The starting design was an antibody Fv modeled against a virion structural protein. Its heavy CDR-H2 sat on a partly acidic patch of strands and loops, CDR-H3 reached a neighboring loop, and the light chain added salt bridges and nonpolar packing. All structures and binding effects here are computed estimates, and none has been checked at the bench.

Target sequence: MANAFLSETDKEIGTSAASVFTCPASTESTIIGLSVANRVTSQITVDVELDASGRTSGAEDKVFLVKDAPIPVGGTLVVVGGDQKVVMEPGDIIKVTSDTASSADVVLSHLDIT

Starting Fv: VH: QVQLQESGPGLVKPSETLSLTCTVSGFSVSDYSLHWVRQAPGKGLEWLGVIYYKGFTHYNTPFTSRLTISVDTSKNQFSLKLSSVTAADTAVYYCAREGSDGLAHWGQGTLVTVSS VL: EIVLTQSPDFQSVTPKEKVTITCRASQSVKNNVHWYQQKPDQSPKLLIKHAVFLASGIPSRFSGSGSGTDFTLTINSLEAEDAATYYCQQHYREEATFGQGTKLEIK

Backbone model:
């Protein structure tokens, strides 16, 4: 059993659902931090989703951690932080979408146990 | 059961508008990103465009001026309109759903021939 | 625009051999590459999602590897039914693209 603290970054996310992190095979990933920054000169709204549609049972396609969340100019939204954790199974995906082209930067921190 | 089916005229005259509809079942068109892909006879797959679940569209660059993708939530359908067609637009047209699985669900395809 | 270039364009192969098809992206797409199999007169069929994950119902002789710009589809022991054309596809940002395809034939 190995533990690793890792981070993912993605920049200039726009109006497509960007896959920021996919939980690796044979891995249990825990999201310990997730922030979305507005890099443009107008307010944006963002969706952050956990896409668990590949799980065998439950038939859960996807759930939103936030939907249509506003981020002001110069602002950052903390989606996962403090004591809140999000646990992911292999093949689960964190996706981020904005209402504005090339507008959002993401940092996602996770602990992987293999 | 997720299903997609293309429908529309099999023959379109040059300079006219090609219009296709994809009817879906087992999911709502408003919940997924939905794609059109075509394949000319004997050629590879060509991505045409997408309508995202939030209603934004993006088109492959050569098609930007001729292509419209739209959704009708009341009929659970999405559609393709390609204007000013030529013989080069003769192809099998596919609709497909994108999810976490890439394009895991495709329609059967419909051949559209552009000919006088 | 992200261009995907597959290699080879065409390969004639013997059953039970290991087959490797490559896909090179013109810029990083992270793990956002998917592989499809298409047999004549059929719709494409998803084989590998997110570079490395086997799609539902796909035999374990298929596998995927790579990240960033260089991706590989492997058929570990080719079977006659694997004669088909194979496409890589990316959808990292707003526009998707397909590779030009790799046709496999059985000797």

Numbering runs sequentially along each chain rather than following an antibody scheme. The parent means the best design up to that point.

Heavy Y53F with heavy F56D was flagged as probably far looser than the parent. Heavy Phe53 lost the hydrogen bond to target Asp47 and the packing against Phe64, while heavy Asp56 kept target Thr15 but lost Asp99. A carboxylate beside Asp99 was plausibly repelled, though the two mutations were not separated.

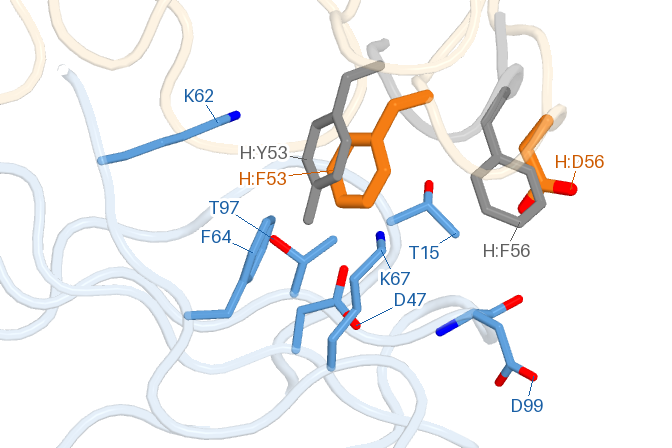
Heavy Y53F and F56D near target Thr15, Asp47, Phe64 and Asp99, with old side chains gray, new ones orange and target residues blue. Throughout, dashed lines are the polar contacts of just the one model drawn; the discussion ignores those that don't recur across predictions.

Heavy Y53A with light R93L was predicted to reduce affinity relative to the parent. Alanine was too short to reach target Asp47 or Phe64. Leucine traded a salt bridge to target Asp10 and a hydrogen bond to the Lys11 backbone for a backbone hydrogen bond to Ser16.

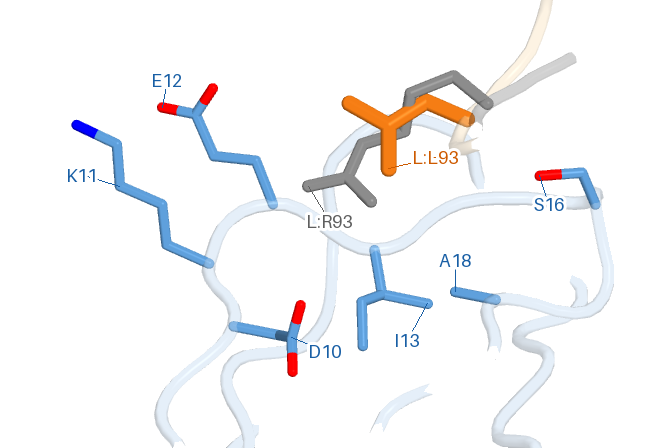
Light R93L near target Asp10, Lys11 and Ser16.

The computed verdict on heavy F56M, heavy S100T and light R93N was reduced binding. Methionine lost the ring's contact with target Asp99, and asparagine gave up the Asp10 salt bridge. Threonine still bonded to target Ser53 but only packed against Asp51. New contacts with target Ser16, Ser19, Lys62 and Lys95 apparently did not compensate.

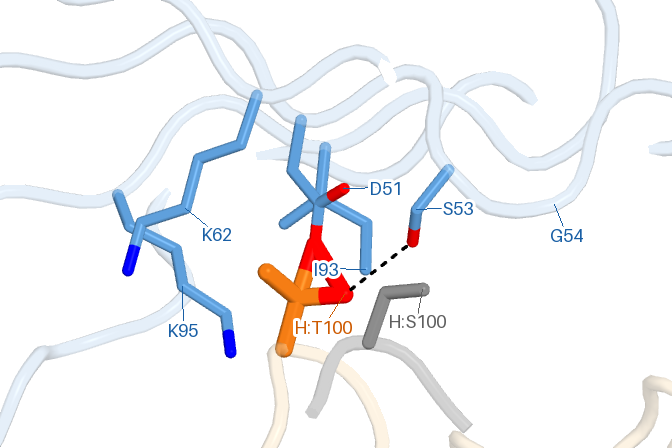
Heavy S100T near target Asp51, Ser53, Lys62 and Lys95.

If tested, heavy H58E with light F53Y was expected to come out behind the parent. Glutamate lost the histidine's hydrogen bond to target Thr15. Tyrosine bonded to the target Thr22 backbone and kept Pro24, but left Ala25 and Gly91, and light His50 came off target Ile93.

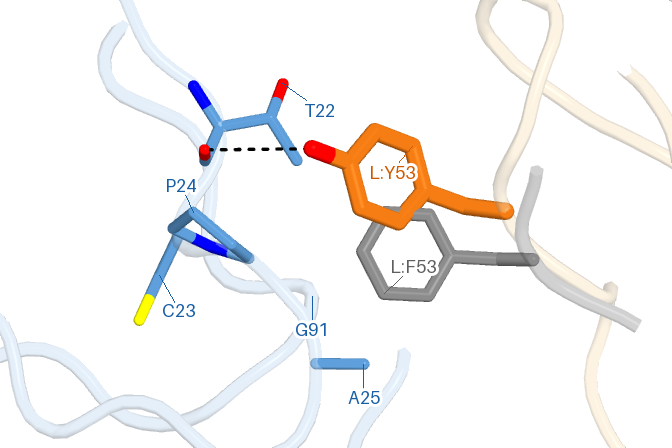
Light F53Y near target Thr22, Pro24, Ala25 and Gly91.

The modeled grip of the heavy Y53F, heavy F56I mutant loosened sharply. Heavy Phe53 merely grazed target Asp47, and isoleucine reached Thr15 but not Asp99. Since isoleucine is neutral, repulsion could not explain this loss; a broad, flat ring may simply span those two target residues better.

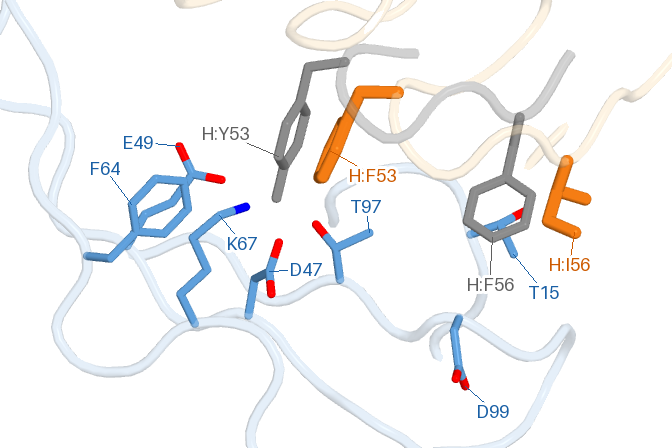
Heavy Y53F and F56I near target Thr15, Asp47, Phe64 and Asp99.

Predicted binding with heavy K54H and light H50M roughly held, and the parent stayed. Histidine gave up salt bridges to target Asp47 and Asp68, but eased the like-charge pairing with Lys67 and picked up Thr15 and Thr97, perhaps an even trade. Methionine only skimmed target Ile93, where light His50 had packed.

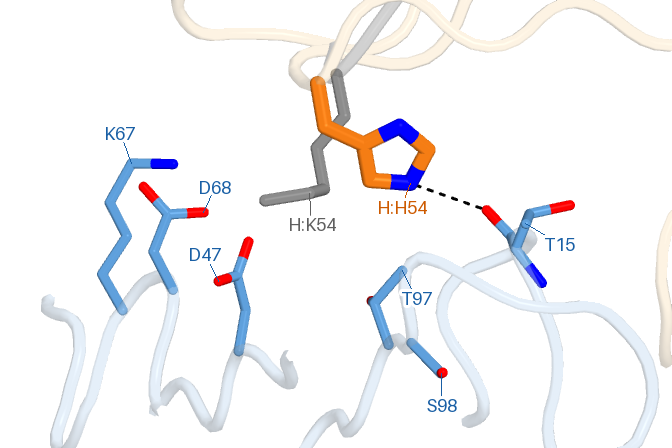
Heavy K54H near target Thr15, Asp47, Lys67, Asp68 and Thr97.

Heavy Y53N with light F53Y and R93T was flagged as probably much looser. The mutant could not be placed reliably, so its contacts offered no explanation. The replaced residues had engaged three separate target patches, around Asp47, Pro24 and Asp10.

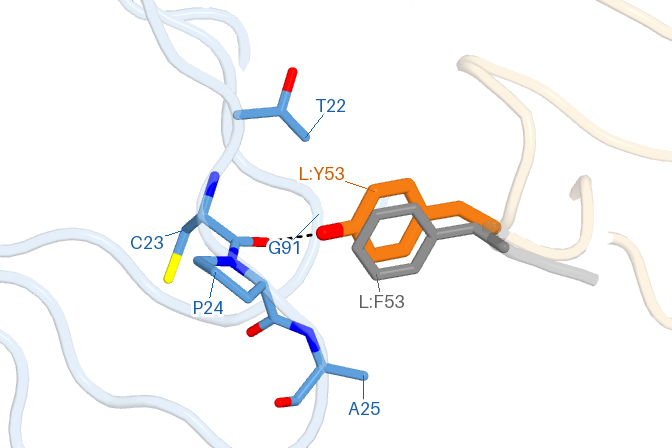
Light F53Y with target Thr22, Pro24, Ala25 and Gly91.

Heavy S100G with light K30E and E94N was predicted to reduce affinity greatly. Glycine removed the hydroxyl that had bonded to target Asp51 and Ser53. Light Glu30 lost target Thr9 and Asp10, plausibly because it put a negative charge near an aspartate. Light Asn94 gained a hydrogen bond to target Ser16, evidently too little in return.

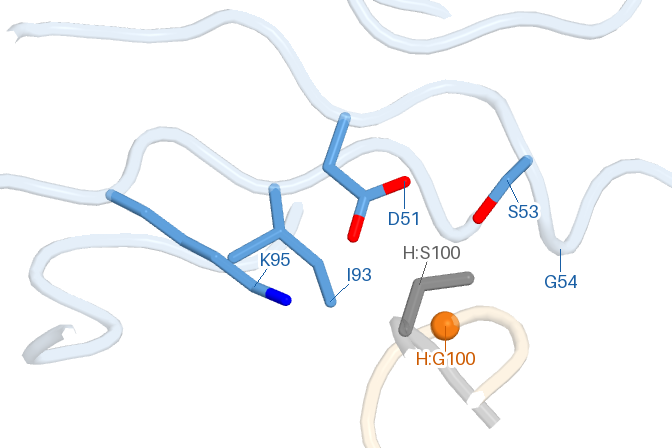
Heavy S100G near target Asp51, Ser53 and Gly54.

For light N31D, the computed verdict was improved binding, and this mutant became the parent. Asparagine had only brushed target Thr22, whereas aspartate, a strong acceptor, formed a hydrogen bond with it. That may explain the gain, although heavy Tyr32 and Ser100 lost their bonds to target Asp61 and Ser53, respectively.

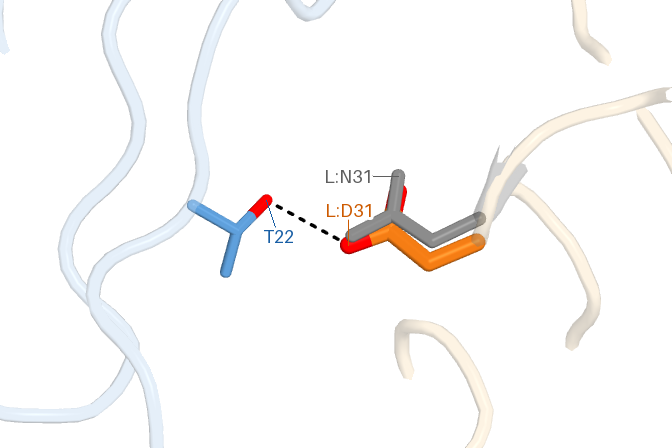
Light N31D beside target Thr22.

Heavy G99H with light R93Y was expected to test ahead of the parent, and both mutations were carried forward. Where glycine had offered almost nothing, histidine packed against target Ser53 and bonded to both its backbone and side chain. Heavy Ser100 also regained its bond there. Light Tyr93 made no lasting contact, so the arginine's salt bridge to target Asp10 was dispensable in this combination.

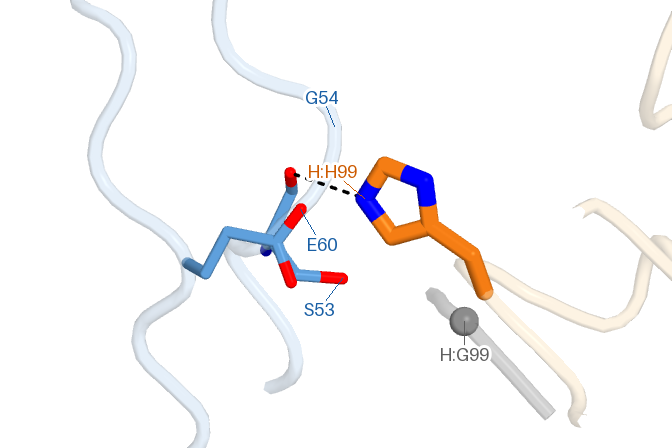
Heavy G99H near target Ser53, Gly54 and Glu60.

With heavy Y52F, heavy D101L and light D31T, the modeled grip loosened greatly. Heavy Asp101 had formed a salt bridge with target Lys95 and a hydrogen bond with Ser19; leucine could only rest against them, which seemed the likeliest cost. Heavy Phe52 kept target Ser16 but lost Ala17. Light position 31 hardly reached target Thr22 before or after, suggesting that its earlier hydrogen bond was fragile.

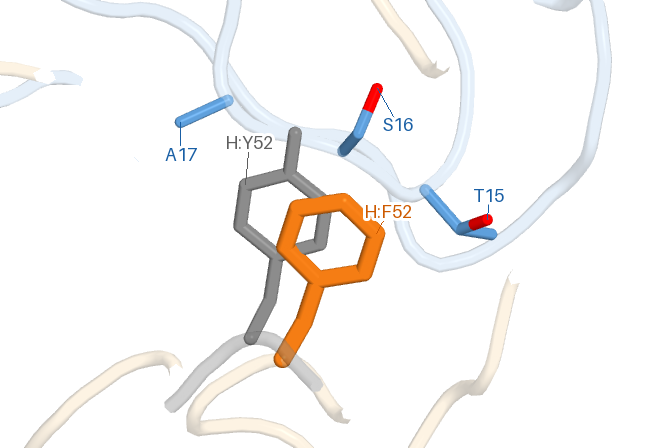
Heavy Y52F near target Thr15, Ser16 and Ala17.

Predicted binding with heavy R97H, heavy H99T and light F53N worsened severely. In the parent, heavy Arg97 had paired with target Glu60, heavy His99 had held target Ser53, and light Phe53 had covered target Pro24, Ala25, Pro90 and Gly91. Asparagine would seem a poor match for that nonpolar patch, but no dependable pose emerged to identify the cause.

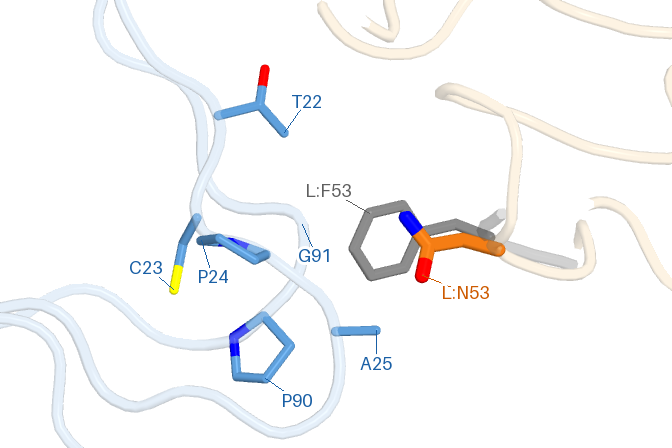
Light F53N, laid onto the earlier design's pose, near target Pro24, Ala25, Pro90 and Gly91.

Heavy Y53R with heavy D101W was flagged as probably far looser. Its placement was also uncertain, leaving the new contacts unknown. Tryptophan could not reproduce the aspartate's salt bridge to target Lys95, and arginine may have been a poor substitute for the ring against target Phe64.

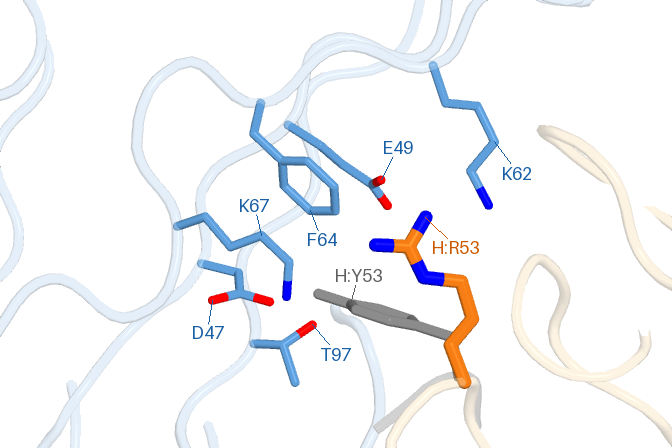
Heavy Y53R, overlaid on the earlier design's pose, near target Asp47, Lys62, Phe64 and Lys67.

Heavy H99Q with light K30R and E95P was predicted to enhance affinity, and all three entered the parent. Light Lys30 had by then been only grazing target Thr9 and Asp10. Arginine, with more reach and more donors, made a salt bridge to Asp10 and bonded to the target backbone at Thr9 and Val20. Glutamine kept the packing and backbone bond at target Ser53, while light position 95 had no stable contact either way. Heavy Tyr32 and light Glu94 gained bonds to target Asp61 and Ser16, respectively. Arginine showed the clearest change, but its contribution was not isolated.

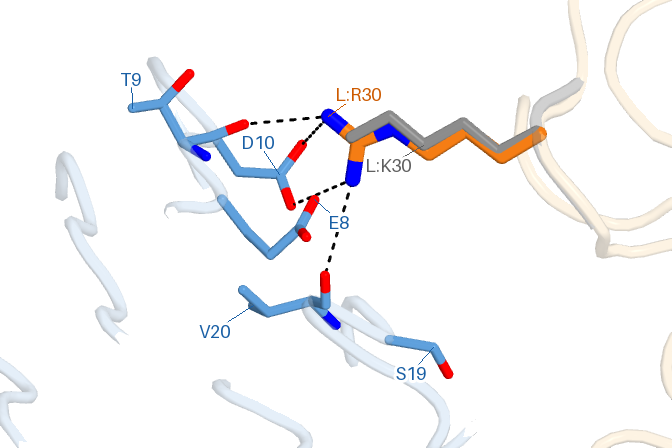
Light K30R near target Thr9, Asp10 and Val20.

The computed verdict on light Y92F with light E94R was weaker binding. Phenylalanine lacked the hydroxyl that had bonded to target Asp10. Arginine exchanged the glutamate's hydrogen bond to target Ser16 for packing there and a bond to the Ala17 backbone. Either lost bond could have mattered.

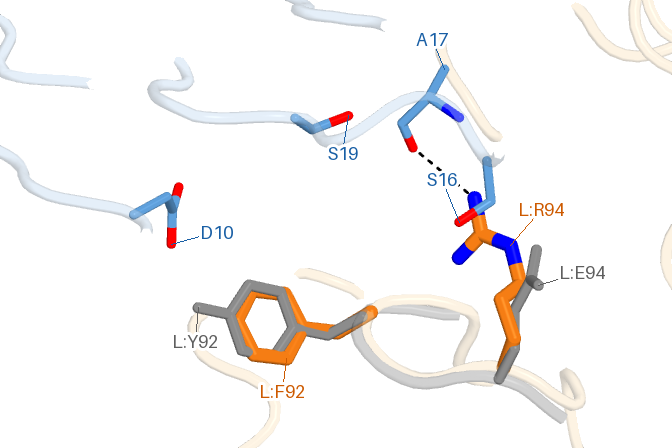
Light E94R and Y92F near target Asp10, Ser16 and Ala17.

If tested, heavy Y53M was expected to come out about level with the parent, and it was not kept. Methionine lost the hydrogen bond to target Asp47 but still lay against Phe64, while heavy Lys54 added packing with target Thr97 and Asp99. This single mutation suggested that reaching Phe64 mattered more than the hydroxyl, consistent with the earlier phenylalanine and alanine mutants, which had lost that packing.

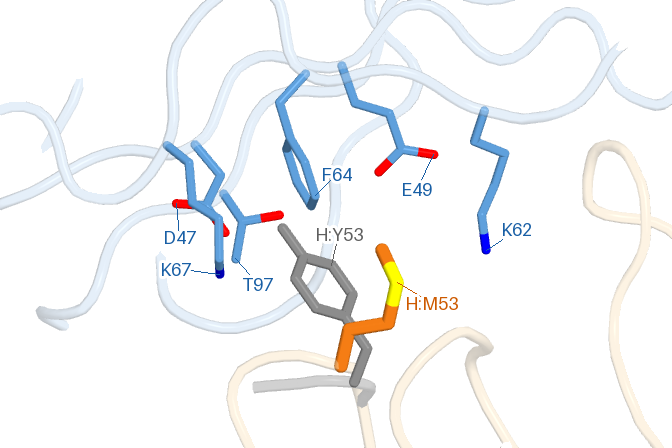
Heavy Y53M near target Asp47 and Phe64.

The modeled grip of the heavy S30G, Y52N and Q99I mutant neither tightened nor loosened appreciably, so the parent stayed. Heavy position 30 made no stable contact either way. Asparagine swapped packing against target Ser16 and Ala17 for a bond to the Thr15 backbone. Isoleucine kept the packing at target Ser53 without the hydrogen bond, hinting that filling that space was much of the job.

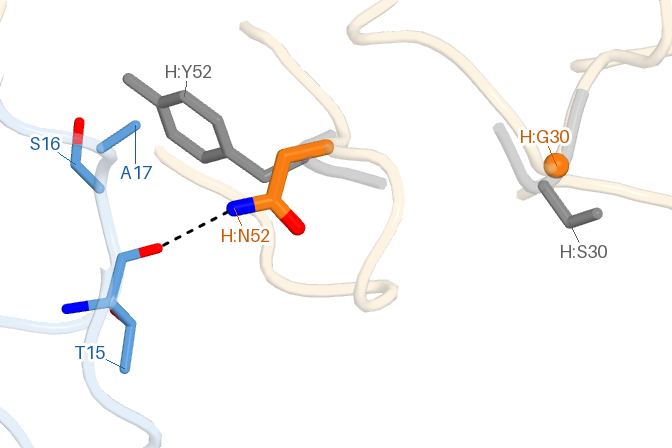
Heavy Y52N and S30G with target Thr15, Ser16 and Ala17.

The best design overall carried heavy G99Q and light K30R, N31D, R93Y and E95P, and was predicted to bind far better than the start, with a confidently modeled interface.

Final Fv: VH: QVQLQESGPGLVKPSETLSLTCTVSGFSVSDYSLHWVRQAPGKGLEWLGVIYYKGFTHYNTPFTSRLTISVDTSKNQFSLKLSSVTAADTAVYYCAREQSDGLAHWGQGTLVTVSS VL: EIVLTQSPDFQSVTPKEKVTITCRASQSVRDNVHWYQQKPDQSPKLLIKHAVFLASGIPSRFSGSGSGTDFTLTINSLEAEDAATYYCQQHYYEPATFGQGTKLEIK

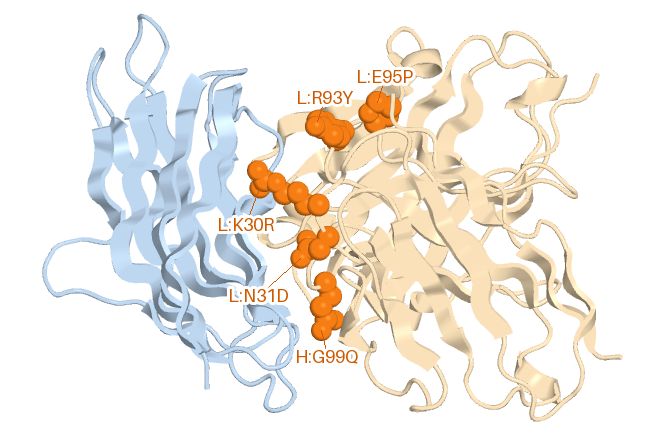
The whole final complex, with the target pale blue, the binder pale orange and side chains that differ from the start as orange spheres.

For this target, the predictions favored well-matched polar partners with a few nonpolar anchors. On the light chain, that meant a long cation at 30 and a tyrosine hydroxyl at 92 for target Asp10, aspartate at 31 near target Thr22, an acceptor at 94 for target Ser16, and phenylalanine at 53 over the target's Pro24 patch. On the heavy chain, it meant tyrosine or methionine at 53 against target Phe64, phenylalanine at 56 and histidine at 58 around target Thr15, a side chain at 99 large enough to pack against target Ser53, serine at 100 for the same loop, and aspartate at 101 for target Lys95.

Heavy 52 and 54 and light 50 appeared to tolerate some change. The predictions disfavored acids at heavy 56, heavy 58 or light 30, hydrophobic replacements for heavy Asp101, and more polar replacements for light Phe53, although each of those warnings came from mutants carrying several mutations.